# Shaping a minibinder to a bacterial Nudix hydrolase

The target, a bacterial Nudix hydrolase domain-containing protein: MPGKITKEKVLCYVVRDGRLLVFRHTDYSYEEVGIQVPAGSIRPGETPEVAALREAREETGLHDFKIVRKLGESEYDITPYRFEVQRRHVFHLELTEPTAERWTSQEDHDGEQEPTRFECFWIPLEAAHILQSGQGALLGRLLDCHSAWSRQHEEAADLPSLECDHGR

The starting design, a 67-residue minibinder: GPYYNDPGYVESRRKAQPKLLKLIKDGKVAKKEVLETLEMGLKQKNHPPDKRRSIEKVYEKVKKMPN

Co-folded model of the target and the binder:
């Protein structure tokens, strides 16, 4: 296939009490690597849903995540760093276990390299457009007629998030 | 990045700003917490200029709000 390679990724908006779970890499300054949400590559044979839960668990050190819905897909072209486009499967997740306001976690890479260290915390959802690398592209699909702040149980909506975009 | 101005992203950002200001006004989120969040975004040097300007604009609006 001529042209850029497409890589399949997941990206997780974990929302609780109107806030978004984010992290930074503690080995880098904010100037070098900004604020991110849980994300990563889909493995061979893995569904996007399974990958989203796995990445959220690995990067936060937490376990009790539940997929609320898929918000959609976005594309992010990382040229010139690589001749590729990332197709991001974006999910709204909820978390049912308690957390500190801020905590650390790490990814061990099965011992093959030094652990990657994260500092996790919560930010106001409506301020989350500060996310790096276009990760905020689908945040608007959380800002619907069923505010994530007050409505955590949208029970019947296997419907696309586009339904909320029609609210005007 | 080249997708920063994706129409869906621009629209989502446009929708979020008035909601953020209203949440602060209504006391549902602390002004200080929002300022700290936006300051983290401003520390990132690799933002495209228009993204940085957008964050700066919201930051200045929030700073001017009553406590």
């Amino acid at each position: 296939m001529p042209g850029k390679i497409t890589k399949e990724k997941v990206l997780c908006y974990v929302v609780r009490d109107g806030r978004l779970l984010v992290f930074r890499h503690t080995d880098y300054s904010y100037e070098e690597v900004g604020i991110q949400v849980p994300a990563g590559s889909i493995r061979p044979g893995e569904t996007p849903e399974v990958a989203a839960l796995r990445e959220a668990r690995e990067e936060t050190g937490l376990h009790d995540f539940k997929i609320v819905r898929k918000l959609g897909e976005s594309e992010y072209d990382i040229t010139p760093y690589r001749f590729e486009v990332q197709r991001r499967h974006v999910f709204h997740l909820e978390l049912t276990e308690p957390t500190a306001e801020r905590w650390t976690s790490q990814e061990d890479h099965d011992g093959e390299q030094e652990p990657t260290r994260f500092e996790c915390f919560w930010i106001p959802l409506e301020a989350a457009h500060i996310l790096q690398s276009g990760q905020g592209a689908l945040l608007g699909r959380l800002l619907d007629c069923h505010s994530a702040w007050s409505r955590q149980h949208e029970e019947a909506a296997d419907l696309p998030s586009l339904e909320c975009d029609h609210g005007r | 990045g080249p997708y920063y101005n994706d129409p869906g992203y621009v629209e989502s950002r446009r929708k979020a700003q008035p909601k953020l200001l209203k949440l602060i006004k209504d006391g549902k989120v602390a002004k200080k917490e929002v300022l700290e969040t936006l300051e983290m975004g401003l520390k990132q040097k690799n933002h495209p200029p228009d993204k940085r300007r957008s964050i700066e604009k919201v930051y200045e609006k929030v700073k001017k709000m009553p406590n």

The binder's first helix lies along target residues E126 to A137. Its second helix crosses the target strand carrying F121, I123 and P124, and the loop that follows meets the target's Y30–I35 loop. Its third helix rests on target I130.

Every structure here, and every effect of a sequence change, is computed rather than measured. Each step mutates the current lead, the best design so far. Mutated residues always belong to the binder, and the partners they touch to the target.

## The first helix and the loop after the second

Step 1. What do S12T, K45Y and N46K do? S12 grazes the target around G140, K45 rests on E31, and N46 has no steady partner.

Prediction: They are tolerated, and the starting design remains the lead. T12 meets L139 and hydrogen-bonds to the G140 backbone, Y45 turns to I130 and L131, and K46 takes over E31. Contacts seem to be traded with no net benefit.

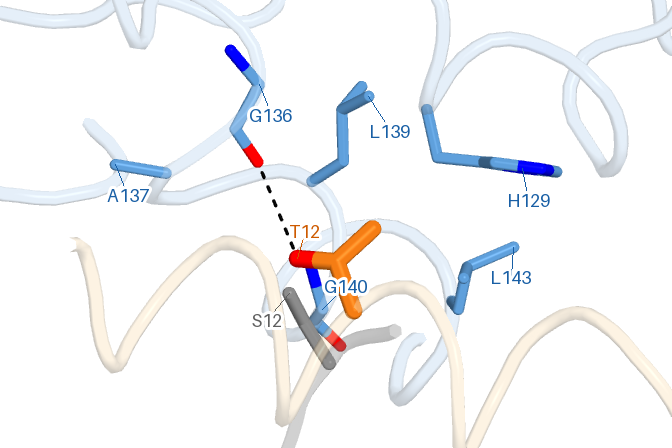
S12T near target H129, L139 and G140, with the old side chain gray, the new one orange and target residues blue. Dashes in these pictures mark polar contacts in a single prediction; a bond that most other predictions lack is treated as absent in the text.

Step 2. How about R13Y, L20N and Q44L? R13 lies against H129 and L20 against E126 and A127, while Q44 touches G34 and hydrogen-bonds to the I35 and I130 backbones.

Prediction: Binding is much weaker, and the binder shifts. Y13 hydrogen-bonds to E126 and H129, N20 meets L125 and E126, and L44 touches Y30 and G34. Leucine cannot make glutamine's side-chain hydrogen bonds, which may contribute.

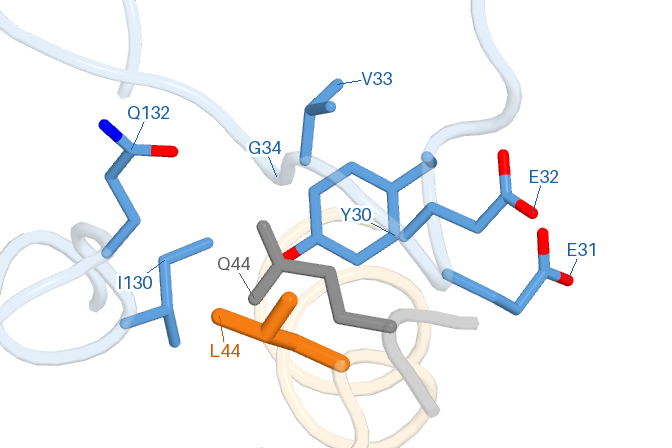
Q44L beside target Y30, G34, I130 and Q132.

Step 3. What follows from K43R, Q44Y and K64A? K43 leans on Y30, Q44 has its G34 contact and backbone bonds, and K64 has no steady partner.

Prediction: The complex is stabilized, and this becomes the current lead. R43 keeps Y30 and adds a salt bridge to E31. Y44 spreads across E32, V33, G34 and Q132, while A64 stays clear. The charge pair and broad ring plausibly both suit this acidic, partly nonpolar loop, though neither is tested alone.

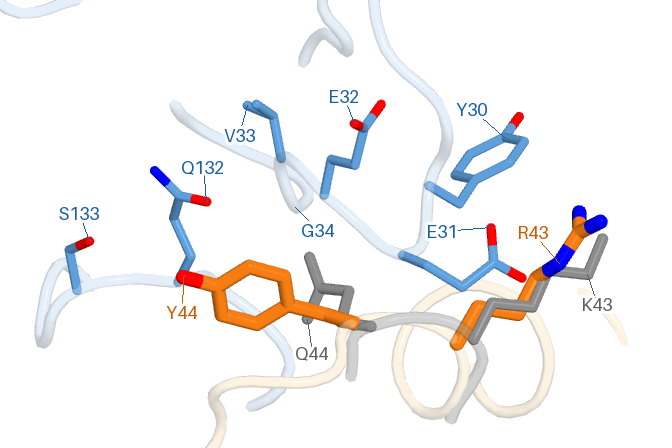
Q44Y and K43R beside target Y30–G34 and Q132.

## The binder's N-terminal end and its other contacts

Step 4. What happens with Y3W, L20K and R43M? Y3 lies along E75, Y76 and D77, L20 covers E126 and A127, and R43 touches Y30 and pairs with E31.

Prediction: Affinity is lower, so the lead stands. In a shifted pose, W3 only brushes D77 and K20 loses steady contact. M43 still touches Y30 and E31 but is uncharged. Losing both the salt bridge and the leucine's packing could explain the drop.

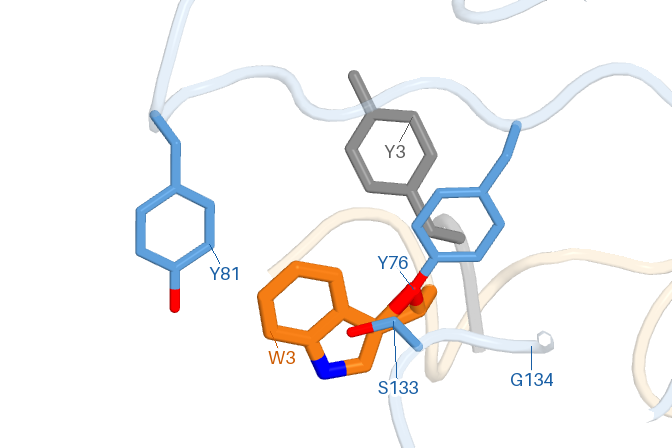
Y3W near target Y76, S133 and G134, with the old binder laid onto the new pose.

Step 5. And Y3M, S12H and A16M? Y3 lies along E75–D77, S12 now hydrogen-bonds to H129 and the G140 backbone, and A16 skims E126, H129 and L143.

Prediction: Binding is about the same, and the lead is kept. The binder moves: M3 scarcely reaches Y76, H12 hydrogen-bonds to E126 and H129, and M16 settles among L125, E126, L139 and L143. That largely nonpolar packing may offset binder Y9 losing H129, G136 and A137.

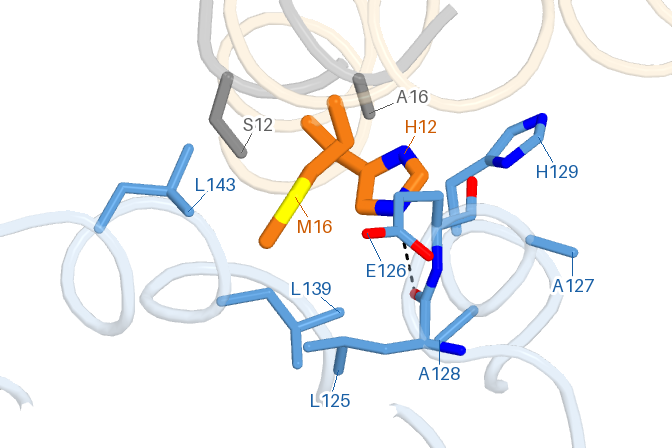
S12H and A16M among target L125, E126, H129, L139 and L143.

Step 6. How does the design take Y3F, Y4G and Y44L? Y3 touches E75–D77, Y4 has no steady partner, and Y44 spans E32–G34 and Q132.

Prediction: A loss, so none is kept. F3 comes away from the target, G4 barely reaches E75, and L44 holds only V33 and Q132. Since step 5 tolerates losing Y3, the reduced coverage at position 44 is the likelier cause.

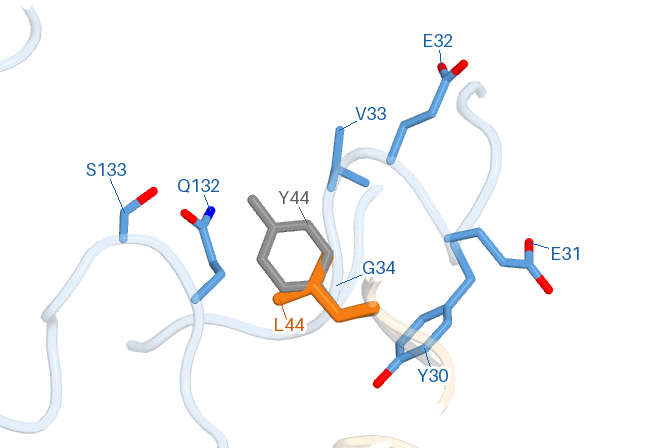
Y44L beside target E32, V33, G34 and Q132.

Step 7. What if Y3F comes with G41V and K51N? Y3 touches E75–D77, G41 just reaches I130, and K51 hydrogen-bonds to the L131 backbone.

Prediction: The set is very damaging. F3 now meets Y76, G134 and A137, N51 loses contact, and V41 presses on I35 and I130. A branched side chain where glycine had none may crowd the interface.

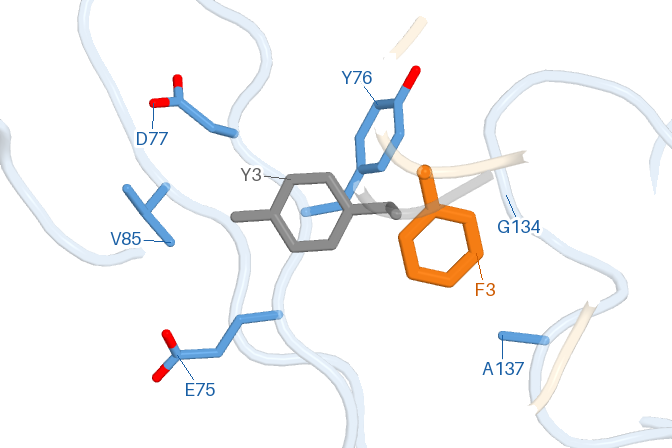
Y3F near target Y76, G134 and A137.

## The helical faces

Step 8. What comes of R13E, T37E and K45L? R13 rests on H129 and T37 on I123, while K45 touches E31 and shares a backbone hydrogen bond with it.

Prediction: The complex is greatly destabilized, and no pose is reliable enough to read contacts from. Charge is a plausible cause: the binder loses two positive residues and gains two negative ones, facing a site that includes E31, E32 and E126.

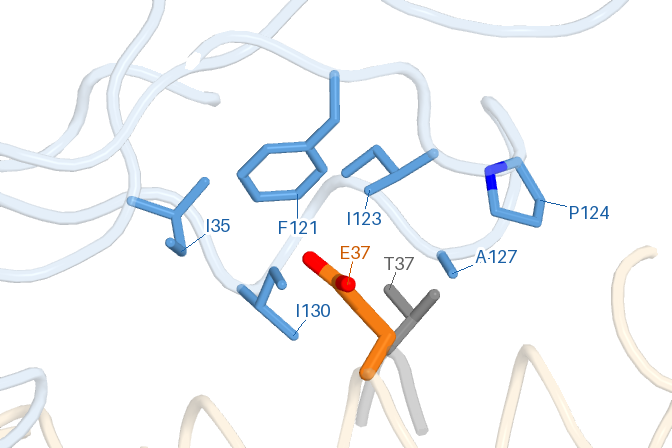
T37E near target I123, P124 and A127, with the variant laid onto the earlier design's pose.

Step 9. What about G8A, K19R and K51A? G8 has no steady partner, K19 hydrogen-bonds to S147 and the L143 backbone, and K51 to the L131 backbone.

Prediction: Affinity is higher, and all three mutations enter the current lead. A8 brushes A137 and L138. Binder R19 keeps the L143 bond and packs against L143 and W149, while A51 gives up its contact. Alanine may steady the helix better than glycine, and arginine suits an aromatic neighbor. The L131 bond appears dispensable.

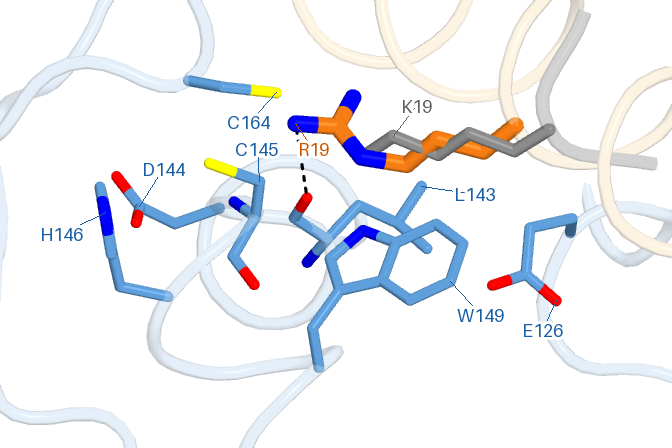
K19R beside target L143, D144 and W149.

Step 10. How do A16V, L20K and I55V fare? A16 touches E126, L20 covers E126 and A127, and I55 rests on I130.

Prediction: A large loss, with a shifted pose. V16 moves to L143, K20 to E126 and W149, and V55 touches H129 and I130. Binder Y9 and R13 both leave H129. Valine's poor fit to helices and the charge replacing leucine may each unsettle the first helix.

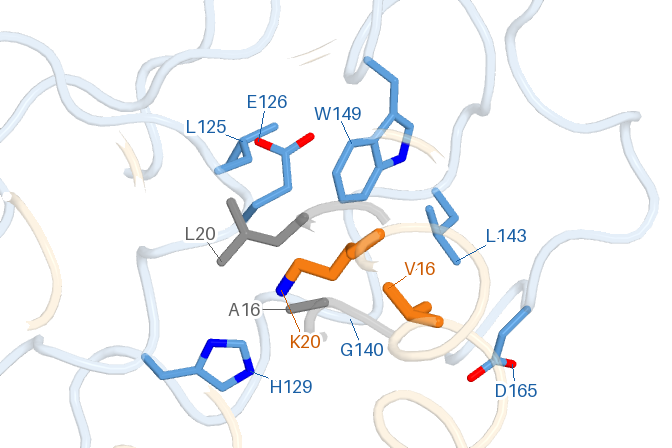
L20K and A16V near target E126, L143 and W149.

Step 11. What is the effect of R19Y, R43E and I55V? Binder R19 holds L143 and W149, R43 touches Y30 and pairs with E31, and I55 rests on I130.

Prediction: Binding is far weaker. Y19 swings to H153, A156 and L159, abandoning the backbone bond, while V55 keeps I130. E43 retains only Y30, probably because target E31 now repels it.

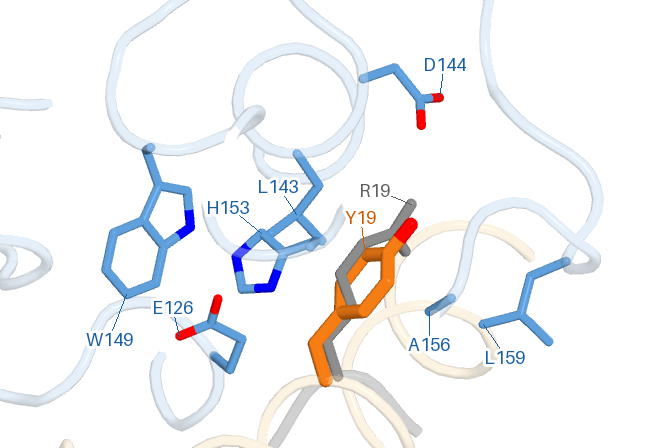
R19Y near target L143, W149, H153, A156 and L159.

Step 12. Where do A8E, A16K and E33D lead? A8 brushes A137 and L138, A16 touches E126, and E33 rests on P124 and forms a salt bridge with target R19.

Prediction: Affinity is much lower, and the binder shifts. Neither E8 nor K16 finds a steady partner, and D33 keeps the salt bridge but loses P124. Charges may fit poorly where the first helix faces largely nonpolar surface.

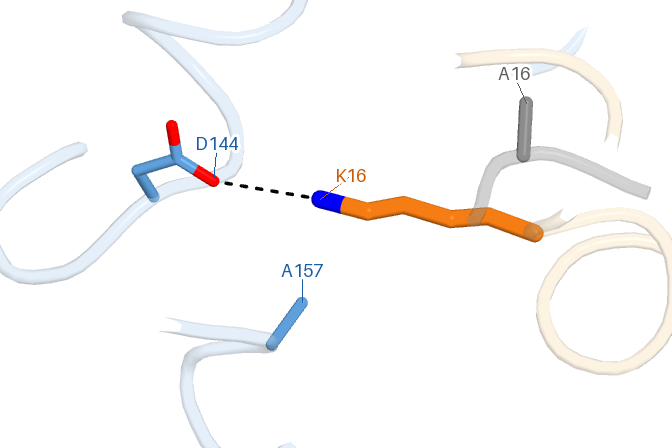
A16K with target D144 and A157, the old binder laid onto the new pose.

Step 13. What do S12L, K15I and N46R bring? S12 touches H129 and hydrogen-bonds to the G140 backbone, K15 skims G140, L143 and D144, and N46 grazes E32.

Prediction: They destabilize the complex. L12 meets G136 and L139, I15 meets G140 and L143, and R46 has no steady partner. Binder Y9 and R13 lose H129. Unlike serine, threonine or histidine, leucine offers no side-chain hydrogen bond at position 12, which may matter.

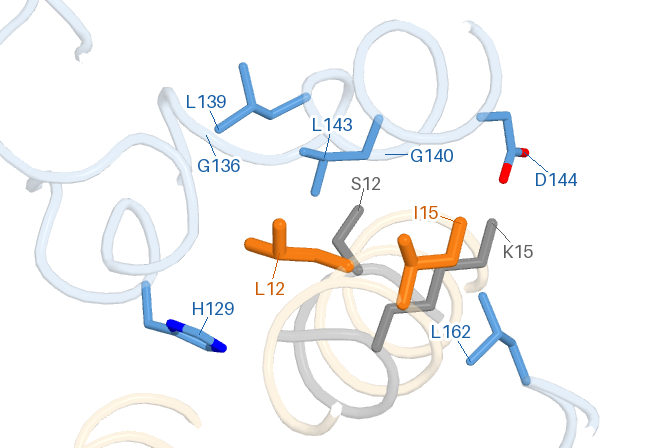
S12L and K15I near target G136, L139, G140 and L143.

Step 14. How does the interface respond to E11Q, L20M and L23I? E11 has no steady partner, L20 covers E126 and A127, and L23 touches E126 and W149.

Prediction: Affinity is essentially unchanged, as is the lead. Q11 stays clear, M20 keeps both partners, and I23 keeps E126. Swapping nonpolar side chains of similar size probably preserves the fit.

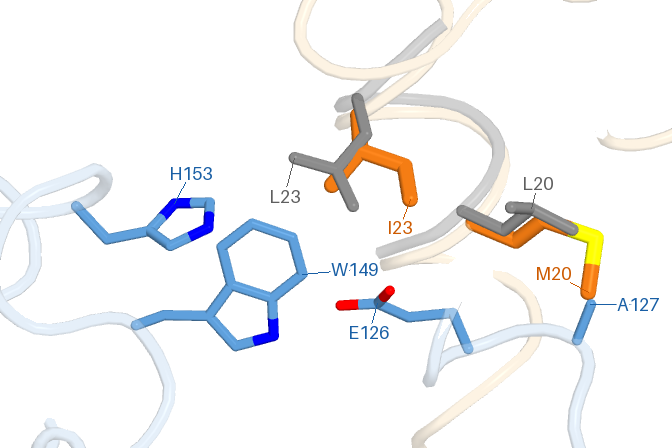
L20M and L23I beside target E126, A127 and W149.

## The target strand and its surroundings

Step 15. What happens with D6H, T37M and M40F? D6 has no steady partner, T37 sits on I123 and P124, and M40 reaches Y30, I35 and F121.

Prediction: The complex is strongly destabilized. H6 stays clear, and M37 extends to A127 and I130, but F40 keeps only Y30 and binder E33 loses P124. The bulkier residues may prop the second helix away from the strand.

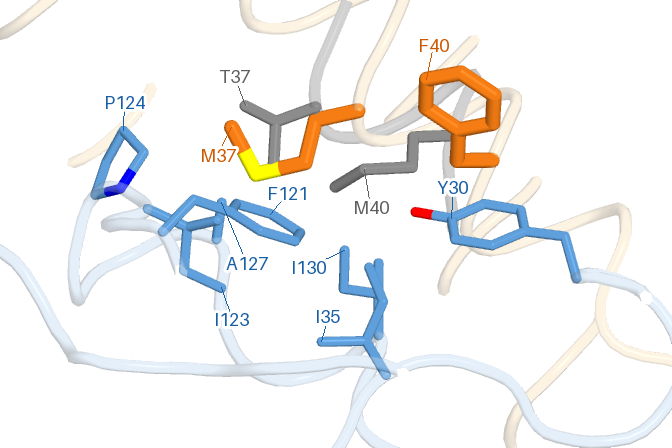
T37M and M40F among target Y30, I35, F121, I123 and P124.

Step 16. And Y9F, T37I and Y44Q? Y9 covers H129, G134, G136 and A137, T37 sits on I123 and P124, and Y44 spans E32–G34 and Q132.

Prediction: Affinity falls sharply. F9 loses G134, I37 adds I130, and Q44 keeps only G34 and Q132. Binder K45 also loses its backbone bond to E31. Thinner coverage of the target loop and crowding at position 37 are both plausible causes.

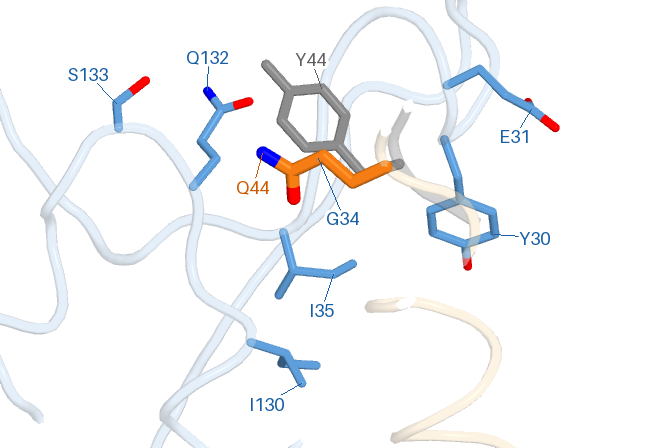
Y44Q near target E31, G34 and Q132.

Step 17. What results from E11R, R19K and E33K? E11 has no steady partner, binder R19 holds L143 and W149, and E33 touches P124 and pairs with target R19.

Prediction: The set is tolerated, leaving the lead in place. R11 stays clear and K19 merely touches L143. K33 keeps P124 and trades its salt bridge for a hydrogen bond to the W122 backbone. Neither that bridge nor the binder's arginine at 19 appears essential.

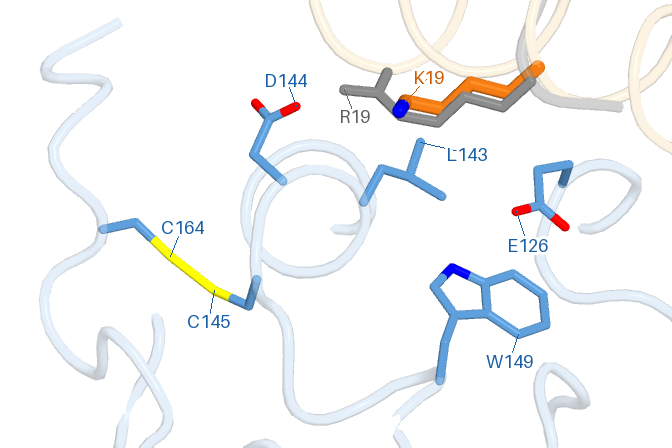
R19K beside target L143, D144 and W149.

## The whole interface

The best design comes from step 9 and carries G8A, K19R, K43R, Q44Y, K51A and K64A. Its predicted binding is much stronger than the starting design's, with a confidently modelled interface.

Its sequence: GPYYNDPAYVESRRKAQPRLLKLIKDGKVAKKEVLETLEMGLRYKNHPPDARRSIEKVYEKVKAMPN

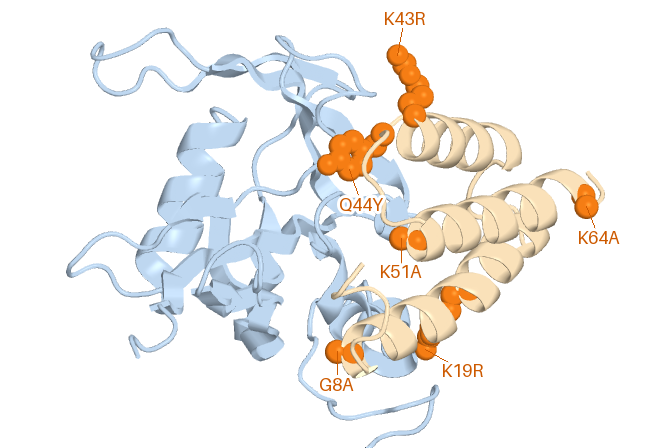
The final complex, with the target pale blue, the binder pale orange and side chains that differ from the start as orange spheres.

What does this target want? Mutations always come in groups here, so each preference is an inference. At the target's Y30–I35 loop, the predictions favor a positive side chain at binder position 43, paired with E31, and a broad aromatic at 44. On the second helix they favor compact T37, flexible M40 and glycine at 41, with I55 from the third helix resting on target I130.

Along the first helix, they favor keeping Y9 and R13 near target H129, a hydrogen-bonding residue at 12, alanine or methionine at 16, arginine or lysine at 19, and leucine or methionine at 20. Binder positions 11, 51 and 64 seem to need no target contact.

The predictions argue against acidic residues at binder positions 13, 37 and 43, extra bulk at 37, 40 and 41, and lysine at 16 or 20. Extra contacts are not enough, as several variants add some and are still predicted to bind more weakly.